# Antibody substitutions at the surface of a RelE/StbE toxin

The antibody Fv studied here covers a patch of strands, loops and the start of a helix on a bacterial RelE/StbE-family mRNA interferase toxin. The surface mixes exposed aromatic side chains with acidic and basic ones. All structures and outcomes are computed rather than measured, with each sequence change judged by how a prediction model rates the interface.

Target: MVLFLTKTFQKNFQKLPKNIQTKVENSLRKIHLNPYTGKKLLGELEGEFSFRLGKYRIIYFIYREKNIWIETVRHRKDVYKKK

Starting Fv: VH: EVKLEESGGGLVQPGGSMKLSCAASGFTYILRFIDWVRQSPEKGLEWVAEIGAEDYNGAIHYAESVKGRFTVSRDDSKSSVYLQMNSLRAEDTGIYYCSGNDFKYWGQGTLVTVSA VL: QVVLTQSPGIMSASPGEKVTITCSASSSVSGMYWFQQKPGTSPKLWIYSTSKLASGVPARFRGSGSGTSYSLTISRMEAEDAATYYCQQISSEEVTFGGGTKLEIK

In silico complex, binder last:
């Protein structure tokens, strides 16, 4: 599978402390190797996943079983907020 | 509730042009990627094109049968996707659907007839 | 380009009969999708990822297969199952459909 970063993720990522950025990068490598390692989310847009990184969550989805789209990285308390 | 609605179909002569619209309401997250699919009695269902939102690099793909003649576009402020069809041929005749969220949601379709 | 060939093109089944519709791919695919369509309506996603039933699809439906050979099975035909069924494969560059199987009730 090919892993892509949305523009939204890139903006969220740049705001993170540098040590957290490094941990996120390592987490993306894990997601790339096994995209089903995250927790599958329920709701209107079924097929989204959440990967836990301490207080943070990386939200992504698998598009057409071929592409992994990393949508955002947010603090756990903010995951249910849009933007 | 999620809705997709196609419009802009009609009668056109071969070599002519036509622009279809697909308007979304409800959860516009189905507009992350939108596909155009057409249907005729002779060919059944035929995928036409795909367009991704700007946040998804605006990815665009076309079926080989329409490359160079059809152009997809989108206006996210209007929750709409468009299909510009040029150099139309008789084999382009059919019902055109827009579909979202990996073919989970479908509009009702709009009829395009290409006839001399 | 992957060509999907459905078989049969048309079939009839009595209530309670087992129905099997096949879809053969010209080259290996990672999964198969199935759509149900009734006259005058839009297609409906019926089975996704080869074997997963879409929301509201009766449990009598089953999808199976791998590689180049896929099938949709109805364990016991009901009158409401009369429709045209299309198989579909999806890739990042193209989507292709089978020619359809028209299933009629006897």
């Amino acid at each position: 599978m090919v892993l892509f970063l949305t523009k939204t993720f890139q903006k969220n990522f740049q705001k993170l402390p540098k040590n957290i950025q490094t941990k996120v990068e390592n987490s993306l490598r894990k997601i790339h190797l096994n995209p089903y390692t995250g927790k599958k989310l329920l709701g209107e847009l079924e097929g989204e996943f959440s990967f836990r990184l301490g207080k943070y969550r990386i939200i992504y989805f698998i598009y057409r079983e071929k592409n992994i789209w990393i949508e955002t990285v947010r603090h756990r308390k903010d995951v249910y907020k849009k933007k | 509730e999620v809705k997709l609605e196609e419009s802009g179909g009609g009668l056109v002569q071969p070599g002519g042009s036509m622009k279809l619209s697909c308007a979304a309401s409800g959860f516009t997250y189905i507009l992350r990627f939108i596909d155009w699919v057409r249907q005729s009695p002779e060919k059944g269902l035929e995928w036409v094109a795909e367009i991704g939102a700007e946040d998804y690099n605006g990815a665009i793909h076309y079926a080989e049968s329409v490359k160079g003649r059809f152009t997809v576009s989108r206006d996210d402020s209007k929750s709409s996707v468009y299909l510009q069809m040029n150099s139309l041929r008789a084999e382009d005749t059919g019902i055109y659907y827009c579909s979202g969220n990996d073919f989970k949601y479908w509009g009702q379709g709009t009829l395009v007839t290409v006839s001399a | 380009q992957v060509v999907l060939t459905q078989s049969p093109g048309i079939m009839s089944a009595s209530p309670g009969e087992k129905v099997t519709i096949t879809c053969s791919a010209s080259s290996s695919v990672s999964g198969m999708y199935w759509f149900q369509q009734k006259p005058g309506t839009s297609p409906k996603l019926w089975i996704y990822s080869t074997s997963k039933l879409a929301s509201g699809v009766p449990a009598r439906f089953r999808g199976s297969g791998s590689g180049t050979s896929y099938s949709l099975t109805i364990s016991r035909m009901e009158a409401e199952d009369a429709a045209t069924y299309y198989c579909q494969q999806i890739s990042s560059e193209e989507v292709t459909f089978g020619g359809g199987t028209k299933l009629e009730i006897k």

Binder residues are marked HC (heavy chain) or LC (light chain), and unmarked residues belong to the target. Numbering is sequential along each chain. Each mutant is compared with the baseline, the best design up to that point.

## 1. HC F33I/LC V95Q

HC Phe33 in CDR-H1 rests against Phe61, Tyr63 and Trp69, while LC Val95 in CDR-L3 grazes Arg64. The mutant ranks lower and is discarded. HC Ile33 reaches only Tyr63, and HC Tyr56 loses Phe61, although LC Gln95 gains a hydrogen bond to Arg64. Thinner aromatic packing is a plausible cause, but the substitutions are not tested separately.

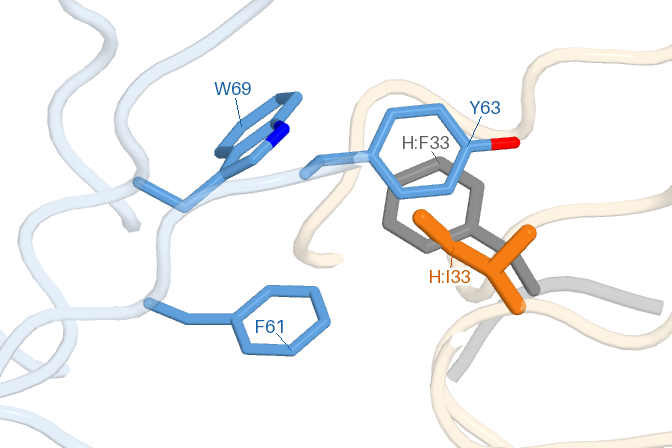
HC F33I beside Phe61, Tyr63 and Trp69, with the old side chain gray, the new one orange and target residues blue. The close-ups each come from a single predicted structure, whose polar contacts are dashed; the description keeps to bonds found in a majority of the models.

## 2. HC D35G

HC Asp35 in CDR-H1 forms a salt bridge with Arg64. With glycine here, the ranking is essentially unchanged and the baseline stays. The bridge disappears, as does the one from HC Asp102 to Arg64, while the LC Ser92 backbone gains a hydrogen bond to Lys66. HC Glu50 still pairs with Arg64, which may make the other acids dispensable.

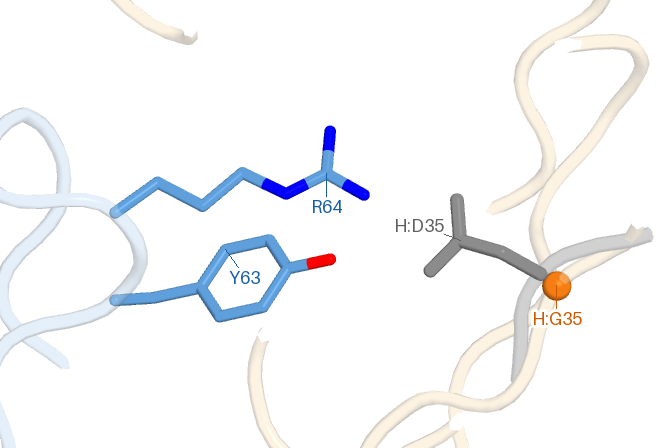
HC D35G near Tyr63 and Arg64.

## 3. LC K52F

LC Lys52 in CDR-L2 has no stable contact with the target. The phenylalanine mutant ranks higher and becomes the baseline. The new ring makes no stable contact either, so the contacts do not explain the gain.

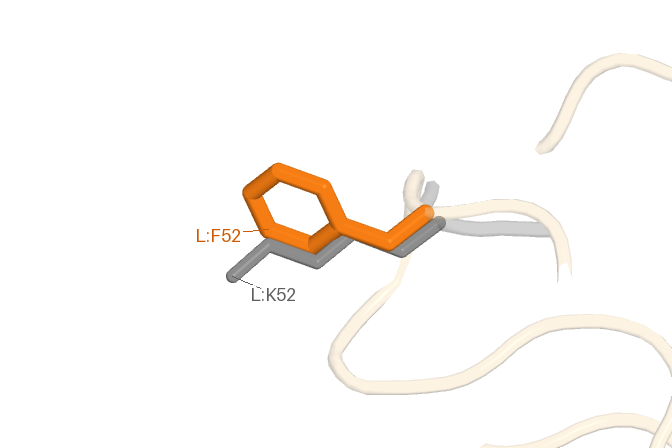
LC K52F, with no target residue close enough to be drawn.

## 4. HC D55S

HC Asp55 in CDR-H2 lies against Thr6 and Lys7, hydrogen-bonding to the backbone of Lys7 and Thr8 and to the Thr8 side chain. The mutant is predicted to bind much more weakly and is dropped. HC Ser55 only brushes Thr6 and Lys7, and the hydrogen bonds are gone. A carboxylate suits the exposed backbone amides at the start of a helix, and a short, neutral hydroxyl is probably a poor replacement.

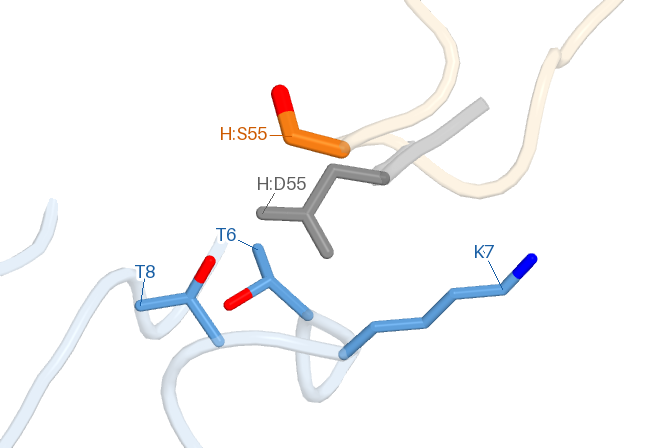
HC D55S beside Thr6, Lys7 and Thr8.

## 5. LC I90R

LC Ile90 in CDR-L3 packs against Arg64. Arginine leaves the modelled interface about as good as before and is not adopted. LC Arg90 also lies against Arg64 despite the like charge, perhaps because its long aliphatic stem can stand in for isoleucine.

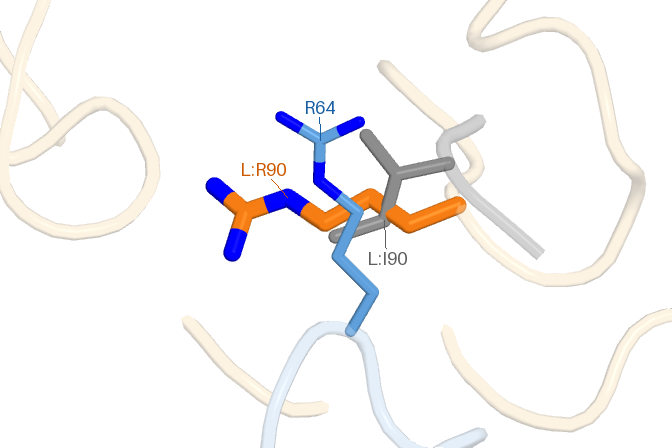
LC I90R next to Arg64.

## 6. HC I30D

HC Ile30 in CDR-H1 makes no lasting target contact. The mutant ranks level with the baseline, which is retained. HC Asp30 also stays unengaged, which probably explains the tolerance. Nearby shifts, including the loss of HC Asn57 packing against Trp69, have little net effect.

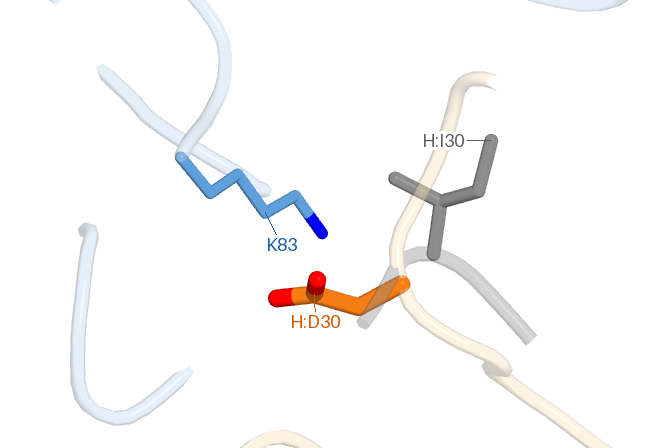
HC I30D with Lys83.

## 7. HC D102F

HC Asp102 in CDR-H3 touches Tyr63 and forms a salt bridge with Arg64. The modelled interface deteriorates, and the substitution is set aside. HC Phe102 reaches Phe61, but Arg64 loses its contacts with HC residues 35, 102 and 103, and HC Phe33 parts from Trp69. New contacts form with Lys40, Gly43 and Glu46. Since mutant 2 tolerates the loss of the same salt bridges, the wider rearrangement may be what costs this design.

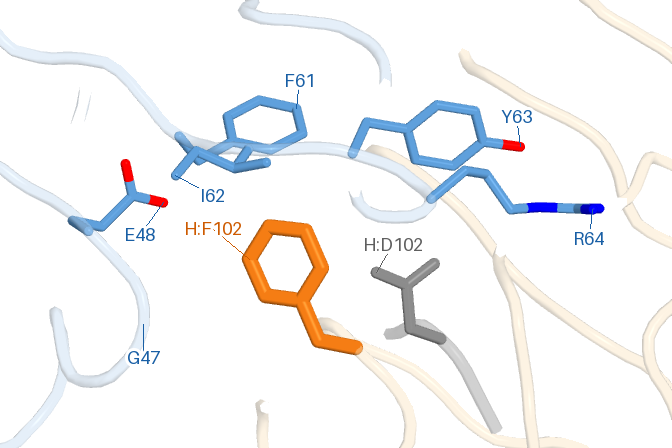
HC D102F among Gly47, Glu48, Phe61, Ile62, Tyr63 and Arg64.

## 8. HC R32L/F33I

In CDR-H1, HC Arg32 forms salt bridges with Glu48 and Glu71 and leans on Phe61, while HC Phe33 covers Phe61, Tyr63 and Trp69. This mutant ranks far lower and is rejected. Its placement on the target is too uncertain for contacts to be assigned. Removing a positive charge and an aromatic ring together probably undermines the center of the interface, though the share of each is unknown.

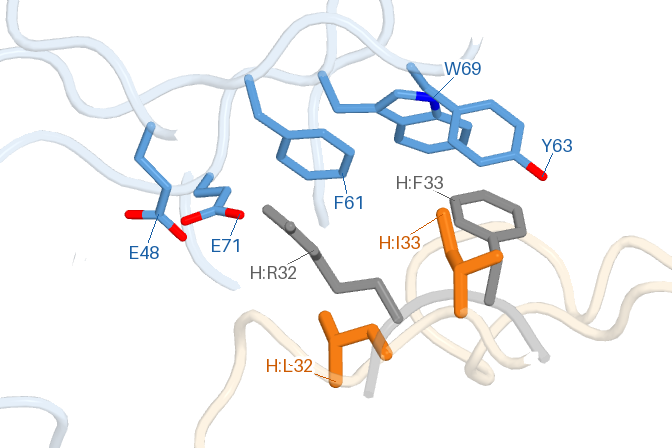
HC R32L/F33I with Glu48, Phe61, Tyr63, Trp69 and Glu71.

## 9. LC S30T

In the current baseline, LC Ser30 in CDR-L1 hydrogen-bonds to Glu65. Predicted binding is about the same with threonine, so serine stays. LC Thr30 holds no steady contact, suggesting that this peripheral bond contributes little.

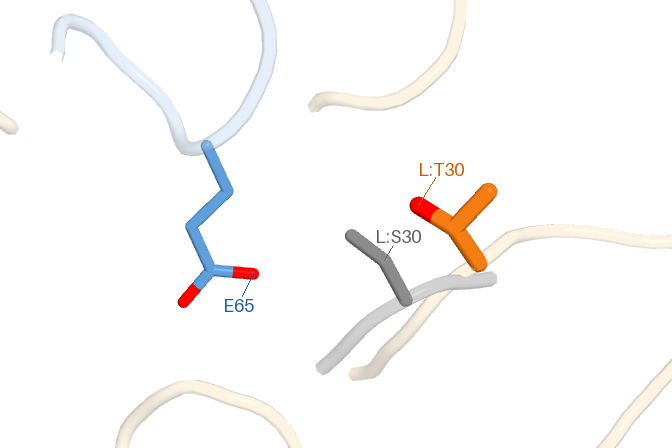
LC S30T near Glu65.

## 10. HC D55K

This substitution reverses the charge of HC Asp55, which hydrogen-bonds to Lys7 and Thr8 at the start of the helix. The mutant ranks lower and is not kept. HC Lys55 still touches Thr6 and forms a salt bridge with Glu71, but it gives up the bonds to the helix. The new bridge may partly compensate, which would explain a milder decline than with serine.

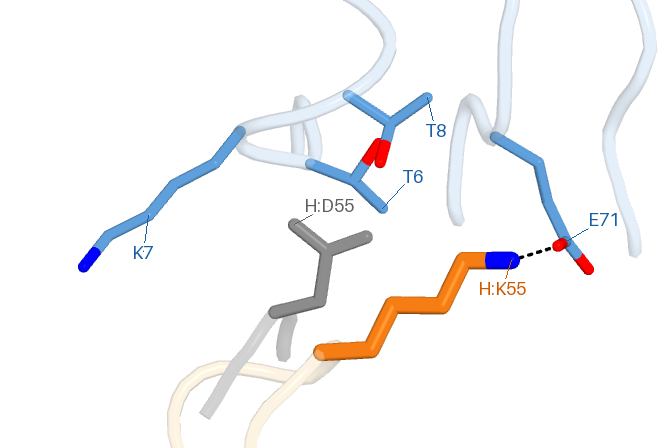
HC D55K with Thr6, Lys7, Thr8 and Glu71.

## 11. HC R32L/E50N

HC Arg32 pairs with Glu48 and Glu71, and HC Glu50 in CDR-H2 bonds to Tyr63 and pairs with Arg64. The modelled interface deteriorates sharply, leaving the baseline in place. No reliable binding orientation emerges. R32L is shared with mutant 8, which points toward a need for positive charge there, but a second substitution accompanies it each time.

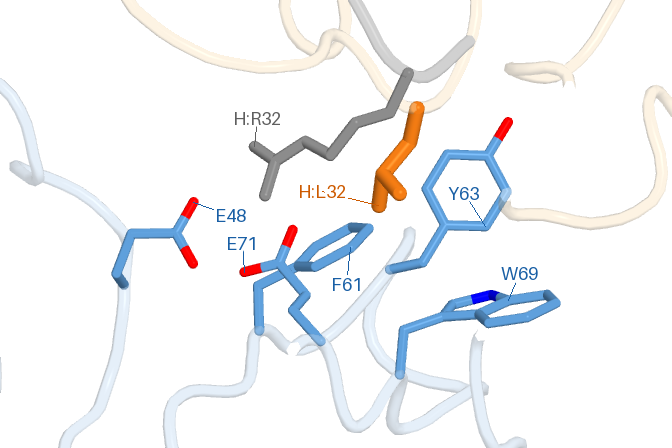
HC R32L, superposed on the baseline pose, with Glu48, Phe61, Tyr63, Trp69 and Glu71.

## 12. HC R32K/F103L

HC Arg32 engages Glu48, Glu71 and Phe61, and HC Phe103 in CDR-H3 rests on Arg64. The ranking barely moves, and neither substitution is carried forward. HC Lys32 preserves the salt bridges and the packing, whereas HC Leu103 lets go of Arg64 and LC Tyr33 loses its bond to Glu65. A long, positive side chain appears sufficient at HC position 32.

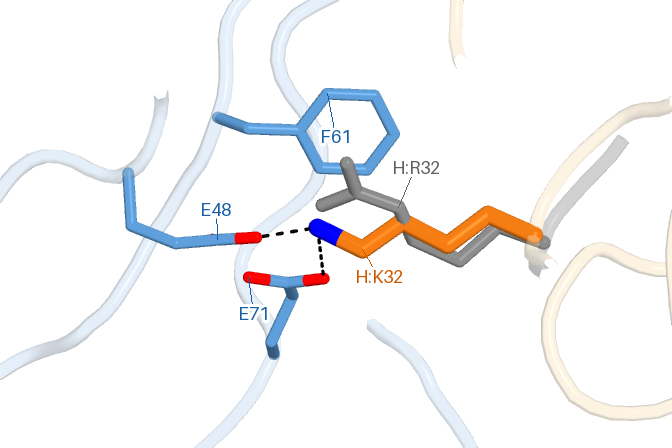
HC R32K beside Glu48, Phe61 and Glu71.

## 13. LC I90E

An acid replaces LC Ile90, which lies against Arg64. The mutant is predicted to bind more weakly and is discarded. LC Glu90 keeps the packing and adds a salt bridge to Arg64, so the contacts alone do not account for the decline. Given that arginine is tolerated here, another carboxylate may be unfavorable among the binder's acids already surrounding Arg64.

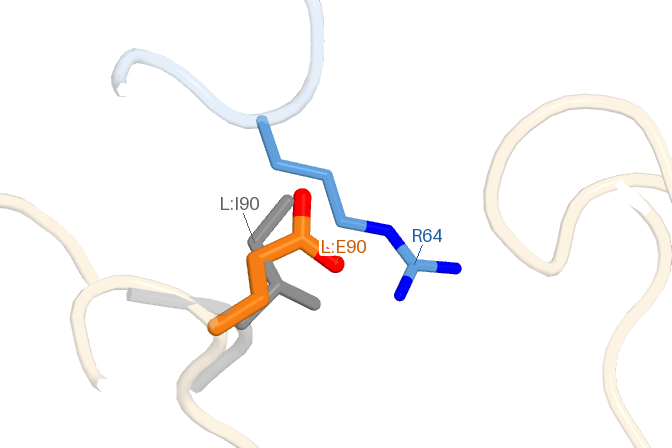
LC I90E next to Arg64.

## 14. HC N101Y/LC S91E

HC Asn101 in CDR-H3 has no stable target contact, and LC Ser91 in CDR-L3 only skims Lys66. The modelled interface improves, and both substitutions enter the baseline. HC Tyr101 packs against Glu46 and Glu48, hydrogen-bonding to the backbone of the former and the side chain of the latter. The LC Glu91 backbone bonds to Lys66, while HC Asp102 loses its bridge to Arg64. Tyrosine's reach and hydroxyl plausibly suit the acidic loop, but either substitution could be responsible.

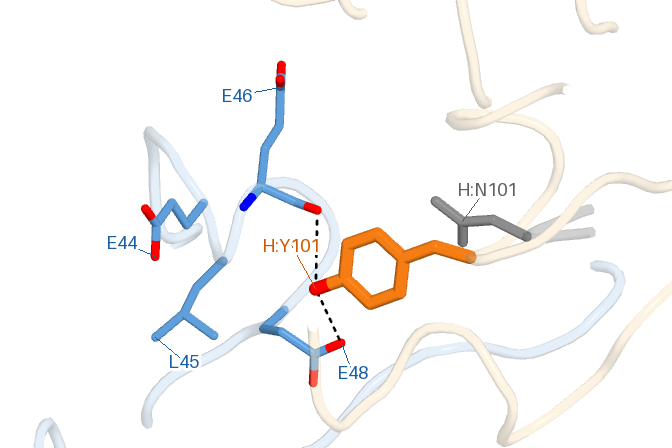
HC N101Y beside Glu44, Leu45, Glu46 and Glu48.

## 15. LC V95I

LC Val95 in CDR-L3 makes only glancing contact with Arg64. The isoleucine mutant ranks alongside the baseline and is not retained. The larger side chain packs against Arg64, and the HC Asp102 salt bridge returns. Extra contact with this arginine seems to add little.

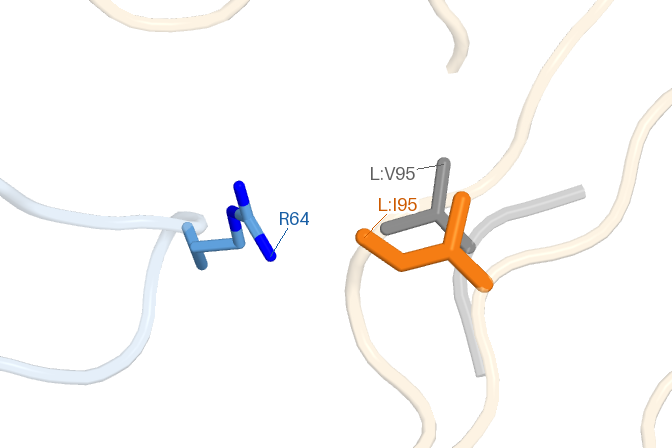
LC V95I near Arg64.

## 16. HC D102F

The substitution from mutant 7 is now made in a baseline where HC Asp102 touches Tyr63 but has no bridge to Arg64. The mutant ranks higher and becomes the baseline. HC Phe102 packs against Gly47 and Phe61, and the backbones of LC Ser92 and LC Glu93 bond to Arg64. Losses include the contacts of HC Phe103 with Arg64 and HC Lys104 with Glu46, but this time HC Phe33 keeps Trp69. The substitutions from mutant 14 may let the ring fit without disturbing the aromatic core.

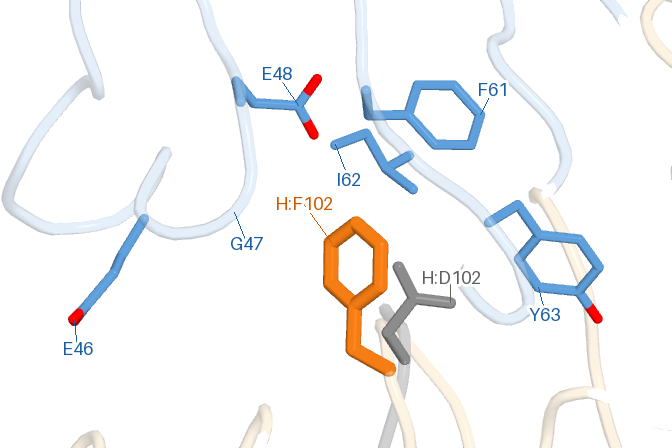
HC D102F among Glu46, Gly47, Glu48, Phe61, Ile62 and Tyr63.

## The final design and what the target favors

The best design carries HC N101Y/D102F and LC K52F/S91E. It ranks far higher than the starting Fv, and its interface is predicted with confidence.

Final Fv: VH: EVKLEESGGGLVQPGGSMKLSCAASGFTYILRFIDWVRQSPEKGLEWVAEIGAEDYNGAIHYAESVKGRFTVSRDDSKSSVYLQMNSLRAEDTGIYYCSGYFFKYWGQGTLVTVSA VL: QVVLTQSPGIMSASPGEKVTITCSASSSVSGMYWFQQKPGTSPKLWIYSTSFLASGVPARFRGSGSGTSYSLTISRMEAEDAATYYCQQIESEEVTFGGGTKLEIK

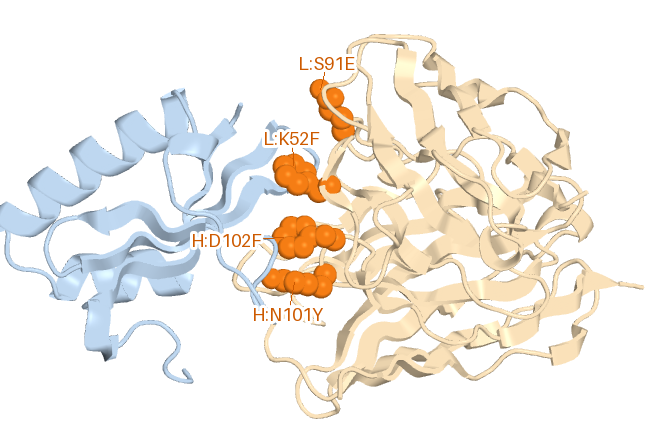
The final complex, with the target pale blue, the binder pale orange and the substituted side chains as orange spheres.

The predictions favor aromatic side chains over Phe61, Tyr63 and Trp69, supplied by HC Phe33 and HC Tyr56. Around this core, they favor aspartate at HC position 55 for the start of the helix, and arginine or lysine at HC position 32 for Glu48 and Glu71. HC Glu50 pairs with Arg64 and HC Glu54 with Lys7, though neither is tested alone.

The interface extends through HC Tyr101 on the acidic loop and LC Glu91, which forms a salt bridge with Lys66 in the final model. Phenylalanine at HC position 102 is favored only with those two substitutions present, and LC Phe52 helps for reasons the contacts do not reveal.

The predictions argue against serine or lysine at HC position 55 and glutamate at LC position 90. Leucine at HC position 32 and isoleucine at HC position 33 are also best avoided, although that evidence comes from paired substitutions. Adding contacts to Arg64 for their own sake brings no predicted gain.